Substitutions in a nanobody against a LytTR-type domain

The target is an HTH LytTR-type domain-containing protein from Allomuricauda: MTANNNIIVIPEGNRRHFFKSNEIDWIQADKYYVNVYSKKGRTLLRITLKKLMEILPSNFIRTNRSTLVNVNSIRMITKNKVNSTITLNNDMEISISNNYCKDLEELLFV

The starting binder is a nanobody: QVQLQESGGGLVQPGGSLRLSCAASGDLGLVLQMGWYRQAPGHQRELVAVKNVRGGTDYTESVKGRFTISRDNARKMVYLQMNSLKPEDTAVYYCNARILERGGLTYYGYDYWGQGTQVTVSS

A model of the two together, with the target as the first chain:
Amino acid sequence: MTANNNIIVIPEGNRRHFFKSNEIDWIQADKYYVNVYSKKGRTLLRITLKKLMEILPSNFIRTNRSTLVNVNSIRMITKNKVNSTITLNNDMEISISNNYCKDLEELLFV
Amino acid sequence: QVQLQESGGGLVQPGGSLRLSCAASGDLGLVLQMGWYRQAPGHQRELVAVKNVRGGTDYTESVKGRFTISRDNARKMVYLQMNSLKPEDTAVYYCNARILERGGLTYYGYDYWGQGTQVTVSS
Repeated sequence: MTANNNIIVIPEGNRRHFFKSNEIDWIQADKYYVNVYSKKGRTLLRITLKKLMEILPSNFIRTNRSTLVNVNSIRMITKNKVNSTITLNNDMEISISNNYCKDLEELLFV
Repeated sequence: QVQLQESGGGLVQPGGSLRLSCAASGDLGLVLQMGWYRQAPGHQRELVAVKNVRGGTDYTESVKGRFTISRDNARKMVYLQMNSLKPEDTAVYYCNARILERGGLTYYGYDYWGQGTQVTVSS
């Protein structure tokens, strides 16, 4: 049982969207919108990734220019020659670029 | 195999302070996140404070301004400084780590928990 039940409030114009922290698995920006992938499914929101990073709790990490991943949703990371692959608990695979992978590795172990 | 061991709990009067320590041992691999959770009798375990790989911290609202999480990466320790303690802070405090352990070319994710340390704040 996860113990992180913080509520994330994401603004969109005059609306507010509510998520439990561990409800969201990953987020992908696409032009002027972001796709929030959670157990509710995909939610399309008009908000920038920059603003979203200001709102999200610290358990979300950036894996490339357009993608955030909940560390609690990571099942495994497989190293590849060009890019590495993050596999989530729901078996979705997300590519992590070399720059972010290097930064993550340097930050992860101390 | 990773082991987490908490220490520093005890009995303290309201308004007092305690510093909890969590020592991590074993093959740590890549530590994505470390933190503190607590569980009072009759309640579910709740987040207290977490520090992730990017240095960010999150606190539950009831402890903001009173508790501080910190890490000593060289010694593989995480600490929780608890000031201005209140009776409602009474609970068993657990250290938690989300760790990626290497198996060949793949890192596998695991959650590790300590056994807990009792904090009692009584008048």

The binder's CDR3 runs along target R75 to K79, pairing with a strand. CDR1 and CDR2 meet the target's helical L107 and L108, and CDR2 also reaches the loop at S58. Numbering is sequential along each chain, not by an antibody scheme. All structures and binding outcomes are computed, and none has been measured. Each mutant is built on and compared with the baseline, the best design so far.

Problem. Binder L30 (CDR1) touches target L108, while CDR3's L105 and G109 pair with the backbone of target K79 and R75. Judge L30A/L105D/G109A: does predicted binding drop?

Solution. No, it climbs, and this becomes the baseline. A30 meets target L107, both backbone pairings survive, and A109 adds packing against target R75. That packing may help, as may an acid near target K79, though no salt bridge appears.

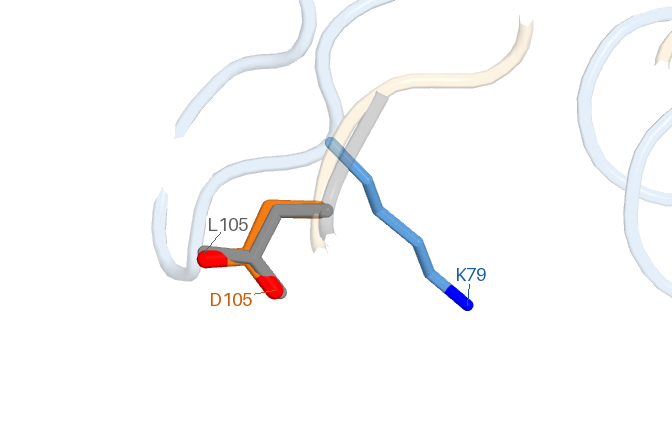
L105D beside target K79, with the old side chain gray, the new orange and the target's residues blue. The close-ups each come from a single predicted structure, whose polar contacts are dashed; only those that persist from model to model count as bonds in the text.

Problem. Binder G56 (CDR2) grazes target S58. In CDR3, Y107 lies against target K79 and L108, and Y108 against M76. Is binding predicted to be better with G56N/Y107L/Y108D?

Solution. No, worse. N56 remains peripheral, L107 keeps only its backbone bond to target I77, and D108 hardly reaches target M76. Losing both rings probably leaves nonpolar surface uncovered.

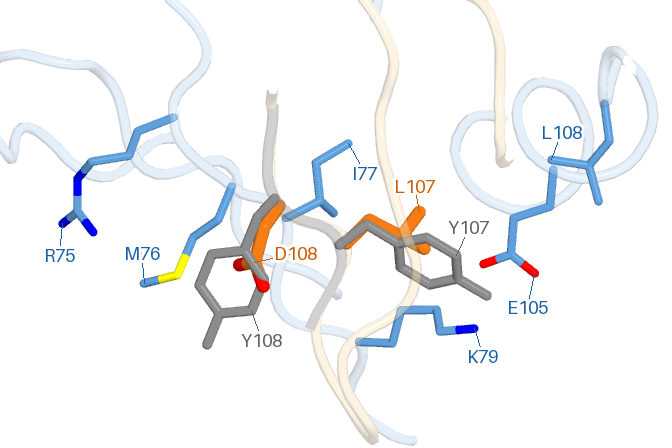
Y107L/Y108D near target M76, I77, K79 and L108.

Problem. Binder L32 (CDR1) rests on target V71, and Y108 on target M76. Could you say whether the modelled binder attaches better after L32I/Y108S?

Solution. No, it attaches less well. I32 preserves its contact, but S108 only brushes target R75 and M76, making the missing ring the likelier cause.

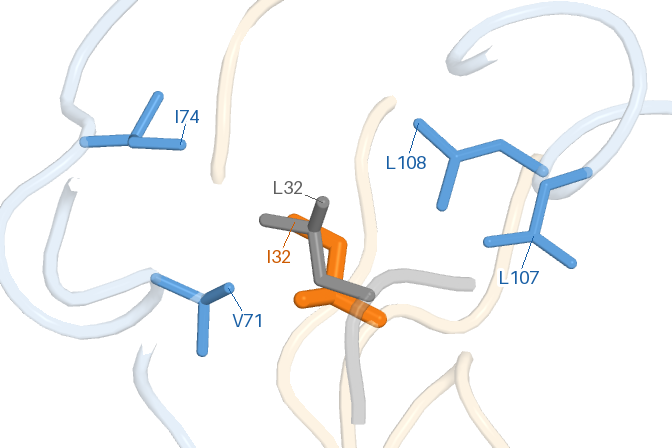
L32I near target V71, I74, L107 and L108.

Problem. In CDR3, binder R98 hydrogen-bonds to the backbone of target V71 and I74, L100 touches I77, and Y107 touches K79 and L108. For R98T/L100W/Y107Q, which way does predicted binding move?

Solution. Steeply downward. No reliable pose emerges, so the new contacts are unknown. Altering three contact residues at once may remove too much support.

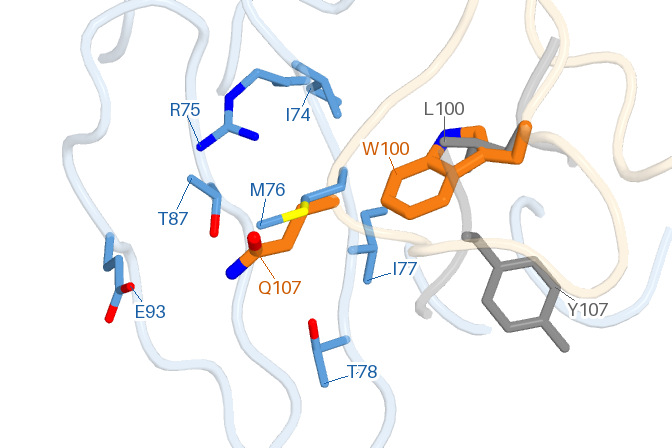
L100W/Y107Q laid onto the earlier pose, near target I74 to T78.

Problem. Binder L32 touches target V71. In CDR2, N52 bonds to the backbone of target S58 and V53 touches L107. Is L32Y/N52S/V53K expected to bind worse?

Solution. Yes, worse. Y32 bonds to the backbone of target V71, and K53 to that of E106 and V110. However, S52 loses its bond and binder R98 loses both backbone bonds, which may outweigh the gains.

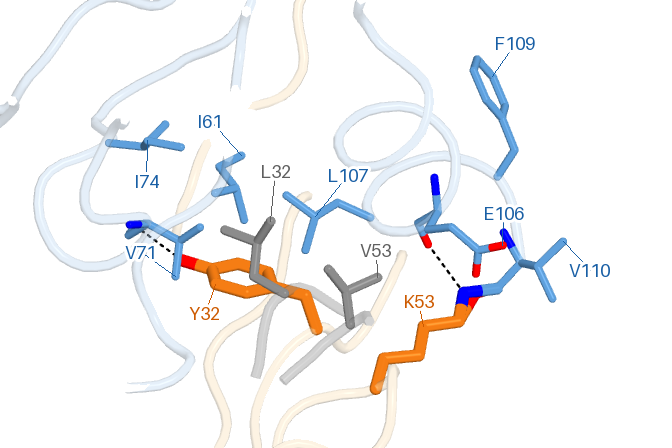
V53K/L32Y near target V71, E106, L107 and V110.

Problem. Binder V53 touches target L107, and its neighbor R54 forms a salt bridge with target D103. Would V53T/R54A be predicted to mature affinity?

Solution. No, it erodes affinity. T53 still meets target L107 and adds L108, but A54 cannot make the salt bridge. The lost charge pair is a plausible cause.

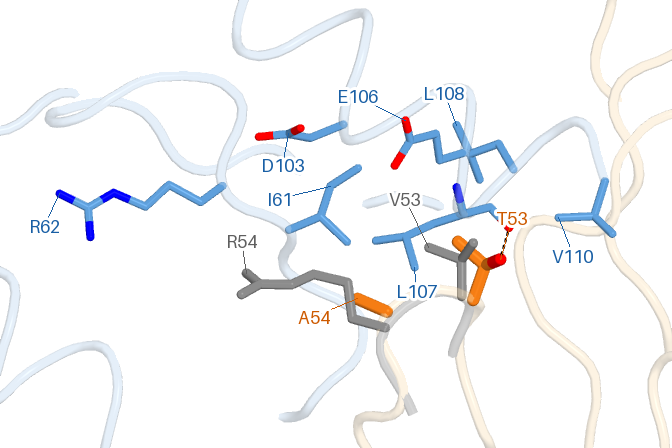
V53T/R54A near target D103, L107 and L108.

Problem. In CDR2, binder G56 grazes target S58 and D58 lies against P57 and S58. Binder Y107 touches target K79 and L108. Judge G56S/D58N/Y107L: does computed binding drop?

Solution. Yes, sharply. S56 and N58 keep much the same contacts, while L107 again loses the ring's packing. The missing negative charge may add to the damage, but the contacts do not explain its size.

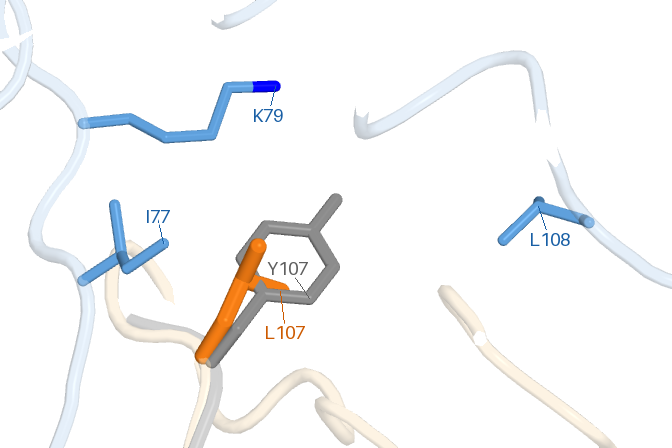
Y107L near target I77, K79 and L108.

Problem. Binder N52 bonds to the backbone of target S58, and D105 pairs with that of K79. Is modelled binding better with N52R/D105E?

Solution. No, worse. E105 keeps its pairing, but R52 leaves target S58 and only skims N22 and N72. The pose shifts, breaking contacts with target V71 and L107, perhaps because arginine is too long here.

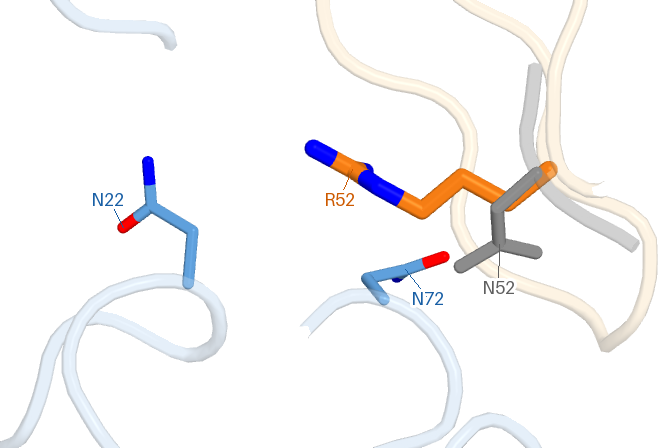
N52R near target N22 and N72, with the old binder laid onto the new pose.

Problem. Binder G29 (CDR1) and D111 (CDR3) have no consistent target contact. Is the binder predicted to attach better after G29L/D111N?

Solution. No, about as before, so the baseline stays. L29 just reaches target V110 and N111 makes no lasting contact. Both seem too peripheral to matter much.

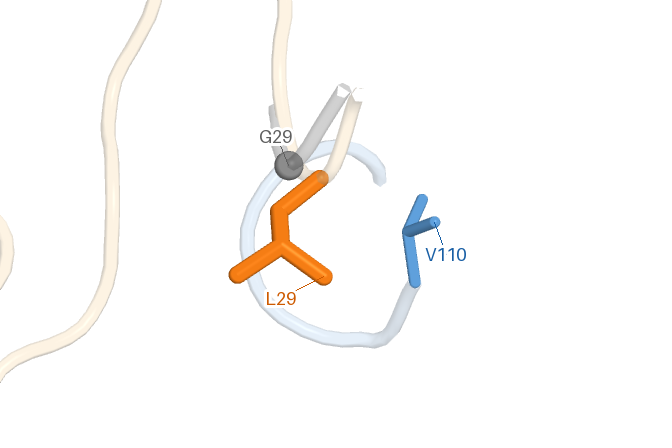
G29L beside target V110.

Problem. Binder V53 touches target L107, and Y108 covers target M76. For V53R/Y108F, indicate the direction of any predicted change in binding.

Solution. Upward, giving a new baseline. R53 bonds to the backbone of target L107 and F109, near the helix end, where exposed carbonyls can suit arginine. F108 still covers target M76, so the hydroxyl appears dispensable. Either substitution could supply the gain.

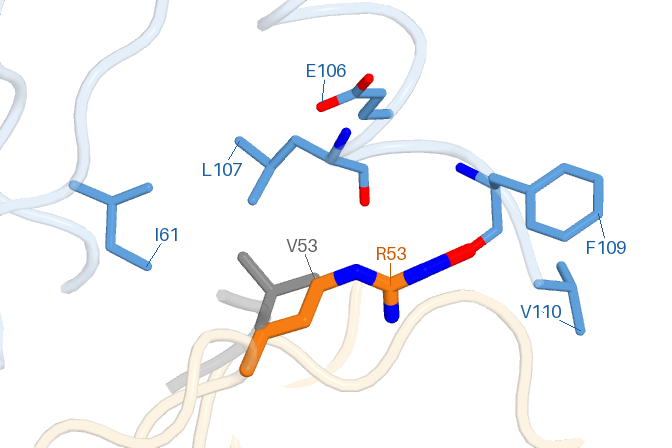
V53R near target L107, F109 and V110.

Problem. Binder A30 touches target L108, while R98 touches N72 and bonds to the backbone of V71 and I74. Is A30Y/R98I expected to bind worse?

Solution. Yes, far worse. Y30 meets target L107 and I98 still touches N72, but isoleucine's side chain has neither charge nor hydrogen-bond donors, a likely cost. Binder Q33 also loses its contacts with target V71 and N72.

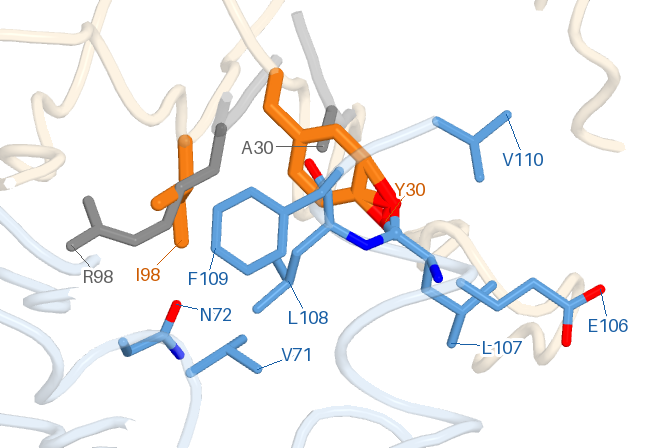
A30Y/R98I near target V71, N72, L107 and L108.

Problem. Binder Q33 (CDR1) touches target V71 and bonds to N72, while D58 bonds to both backbone and side chain of target S58. Would Q33N/D58L count as affinity-maturing in the model?

Solution. No, predicted affinity erodes severely, and no dependable pose remains. Asparagine may be too short, and leucine cannot replace aspartate's hydrogen bonds.

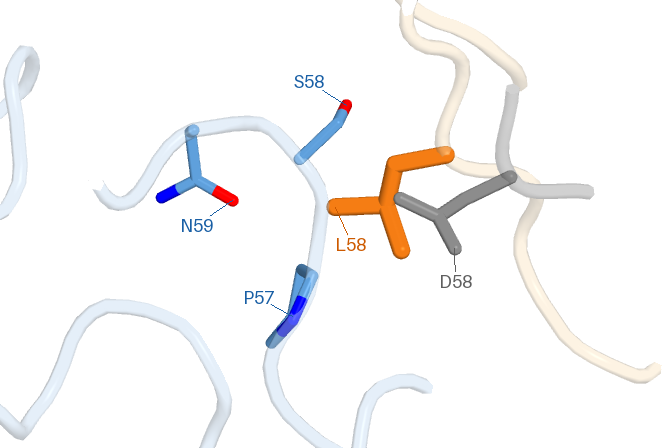
D58L near target P57, S58 and N59.

Problem. Binder R53 bonds to the backbone of target L107 and F109, and R98 to that of V71 and I74. Judge R53Y/R98K: does predicted binding drop?

Solution. No, it holds steady, and the baseline is unchanged. Those bonds disappear, but Y53 lies against target D103, L104 and L107, and K98 still touches N72. New packing may compensate, or length and positive charge at 98 may matter more than the particular bonds.

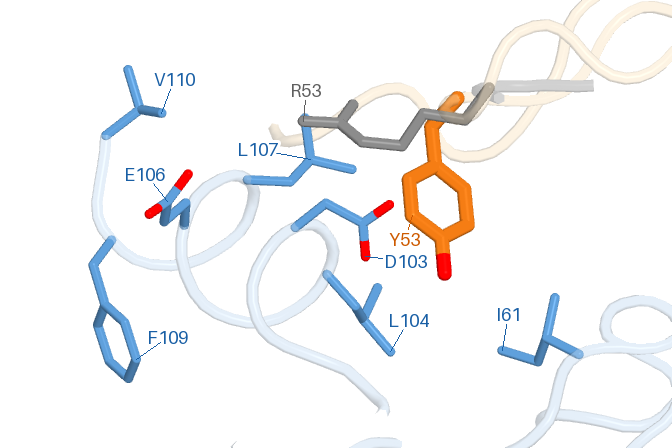
R53Y near target D103, L104 and L107.

Problem. Binder V31 (CDR1) has no regular target contact, while G56 and T57 (CDR2) graze target S58. Is computed binding better with V31I/G56S/T57I?

Solution. No, about the same, so none is kept. S56 settles against target S58, while I31 and I57 add no firm contact. Binder Q33 trades its bond to target N72 for one to S58, possibly an even exchange.

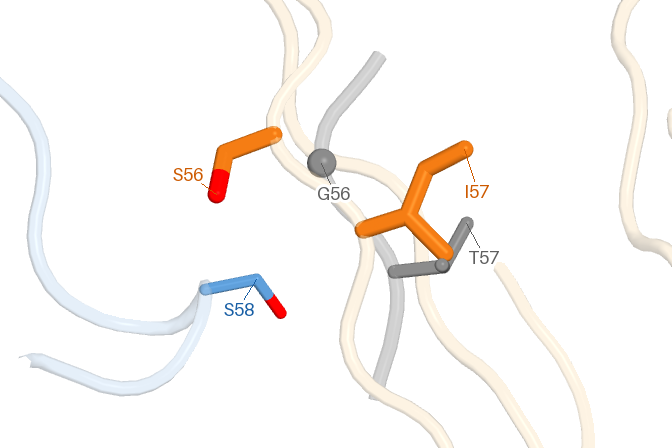
G56S/T57I beside target S58.

Problem. Binder N52 bonds to the backbone of target S58, R54 to that of R62 and D103, and F108 covers M76. Does the modelled binder attach better after N52Y/R54W/F108D?

Solution. No, it attaches less well. Y52 lies against target S58 and N59, while W54 meets I61, V71 and D103 and bonds to the S58 backbone. D108 again largely abandons target M76. The added bulk apparently cannot offset the lost ring, charge and original bonds.

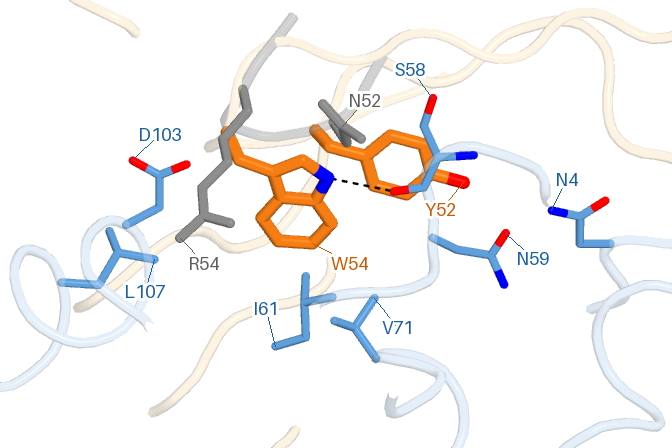
R54W/N52Y near target S58, N59, I61, V71 and D103.

Problem. Binder V31 lacks a regular contact, R53 bonds to the backbone of target L107 and F109, and T57 grazes S58. For V31I/R53V/T57I, which way does predicted binding move?

Solution. Upward, and this becomes the baseline. V53 packs against target L107, and both isoleucines stay peripheral. Binder R54 regains its salt bridge with target D103, and Q33 bonds to target S58. Valine may let these neighbors settle better, though no mutant isolates its effect.

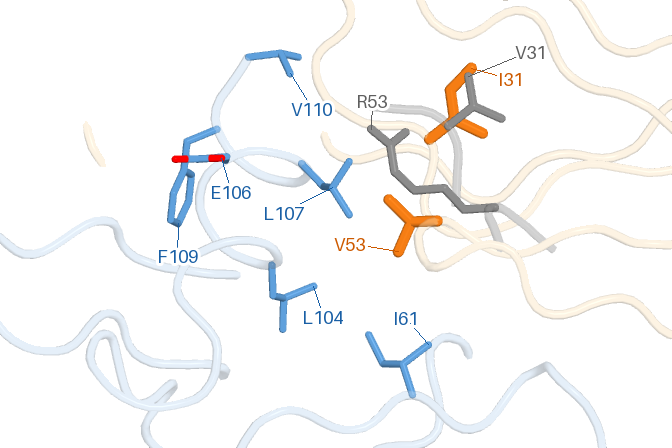
R53V/V31I near target I61, L104 and L107.

This last mutant is the best overall, with a confidently modelled interface and far better predicted binding than the start. It carries L30A/V31I/T57I/L105D/Y108F/G109A: QVQLQESGGGLVQPGGSLRLSCAASGDLGAILQMGWYRQAPGHQRELVAVKNVRGGIDYTESVKGRFTISRDNARKMVYLQMNSLKPEDTAVYYCNARILERGGDTYFAYDYWGQGTQVTVSS

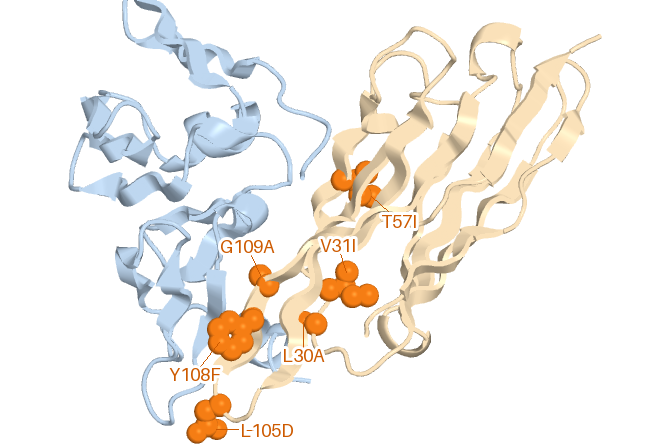
The final complex, target pale blue and binder pale orange, with side chains that differ from the start as orange spheres.

The predictions favor a CDR3 that pairs with the backbone of target R75, I77 and K79, with tyrosine at binder 107 and an aromatic ring at 108 covering target M76. They favor a long, positive side chain at binder 98 near target V71 and N72, and arginine at 54 facing target D103. Target S58 is best served by the binder's polar Q33, N52 and D58. Compact nonpolar residues at binder 30, 32 and 53 suit target L108, V71 and L107, although 53 also accommodates arginine or tyrosine.

The predictions disfavor small polar residues at binder 108, uncharged ones at 98, and replacing binder N52, R54, D58 or Y107. Because substitutions always come in groups, these preferences remain inferences.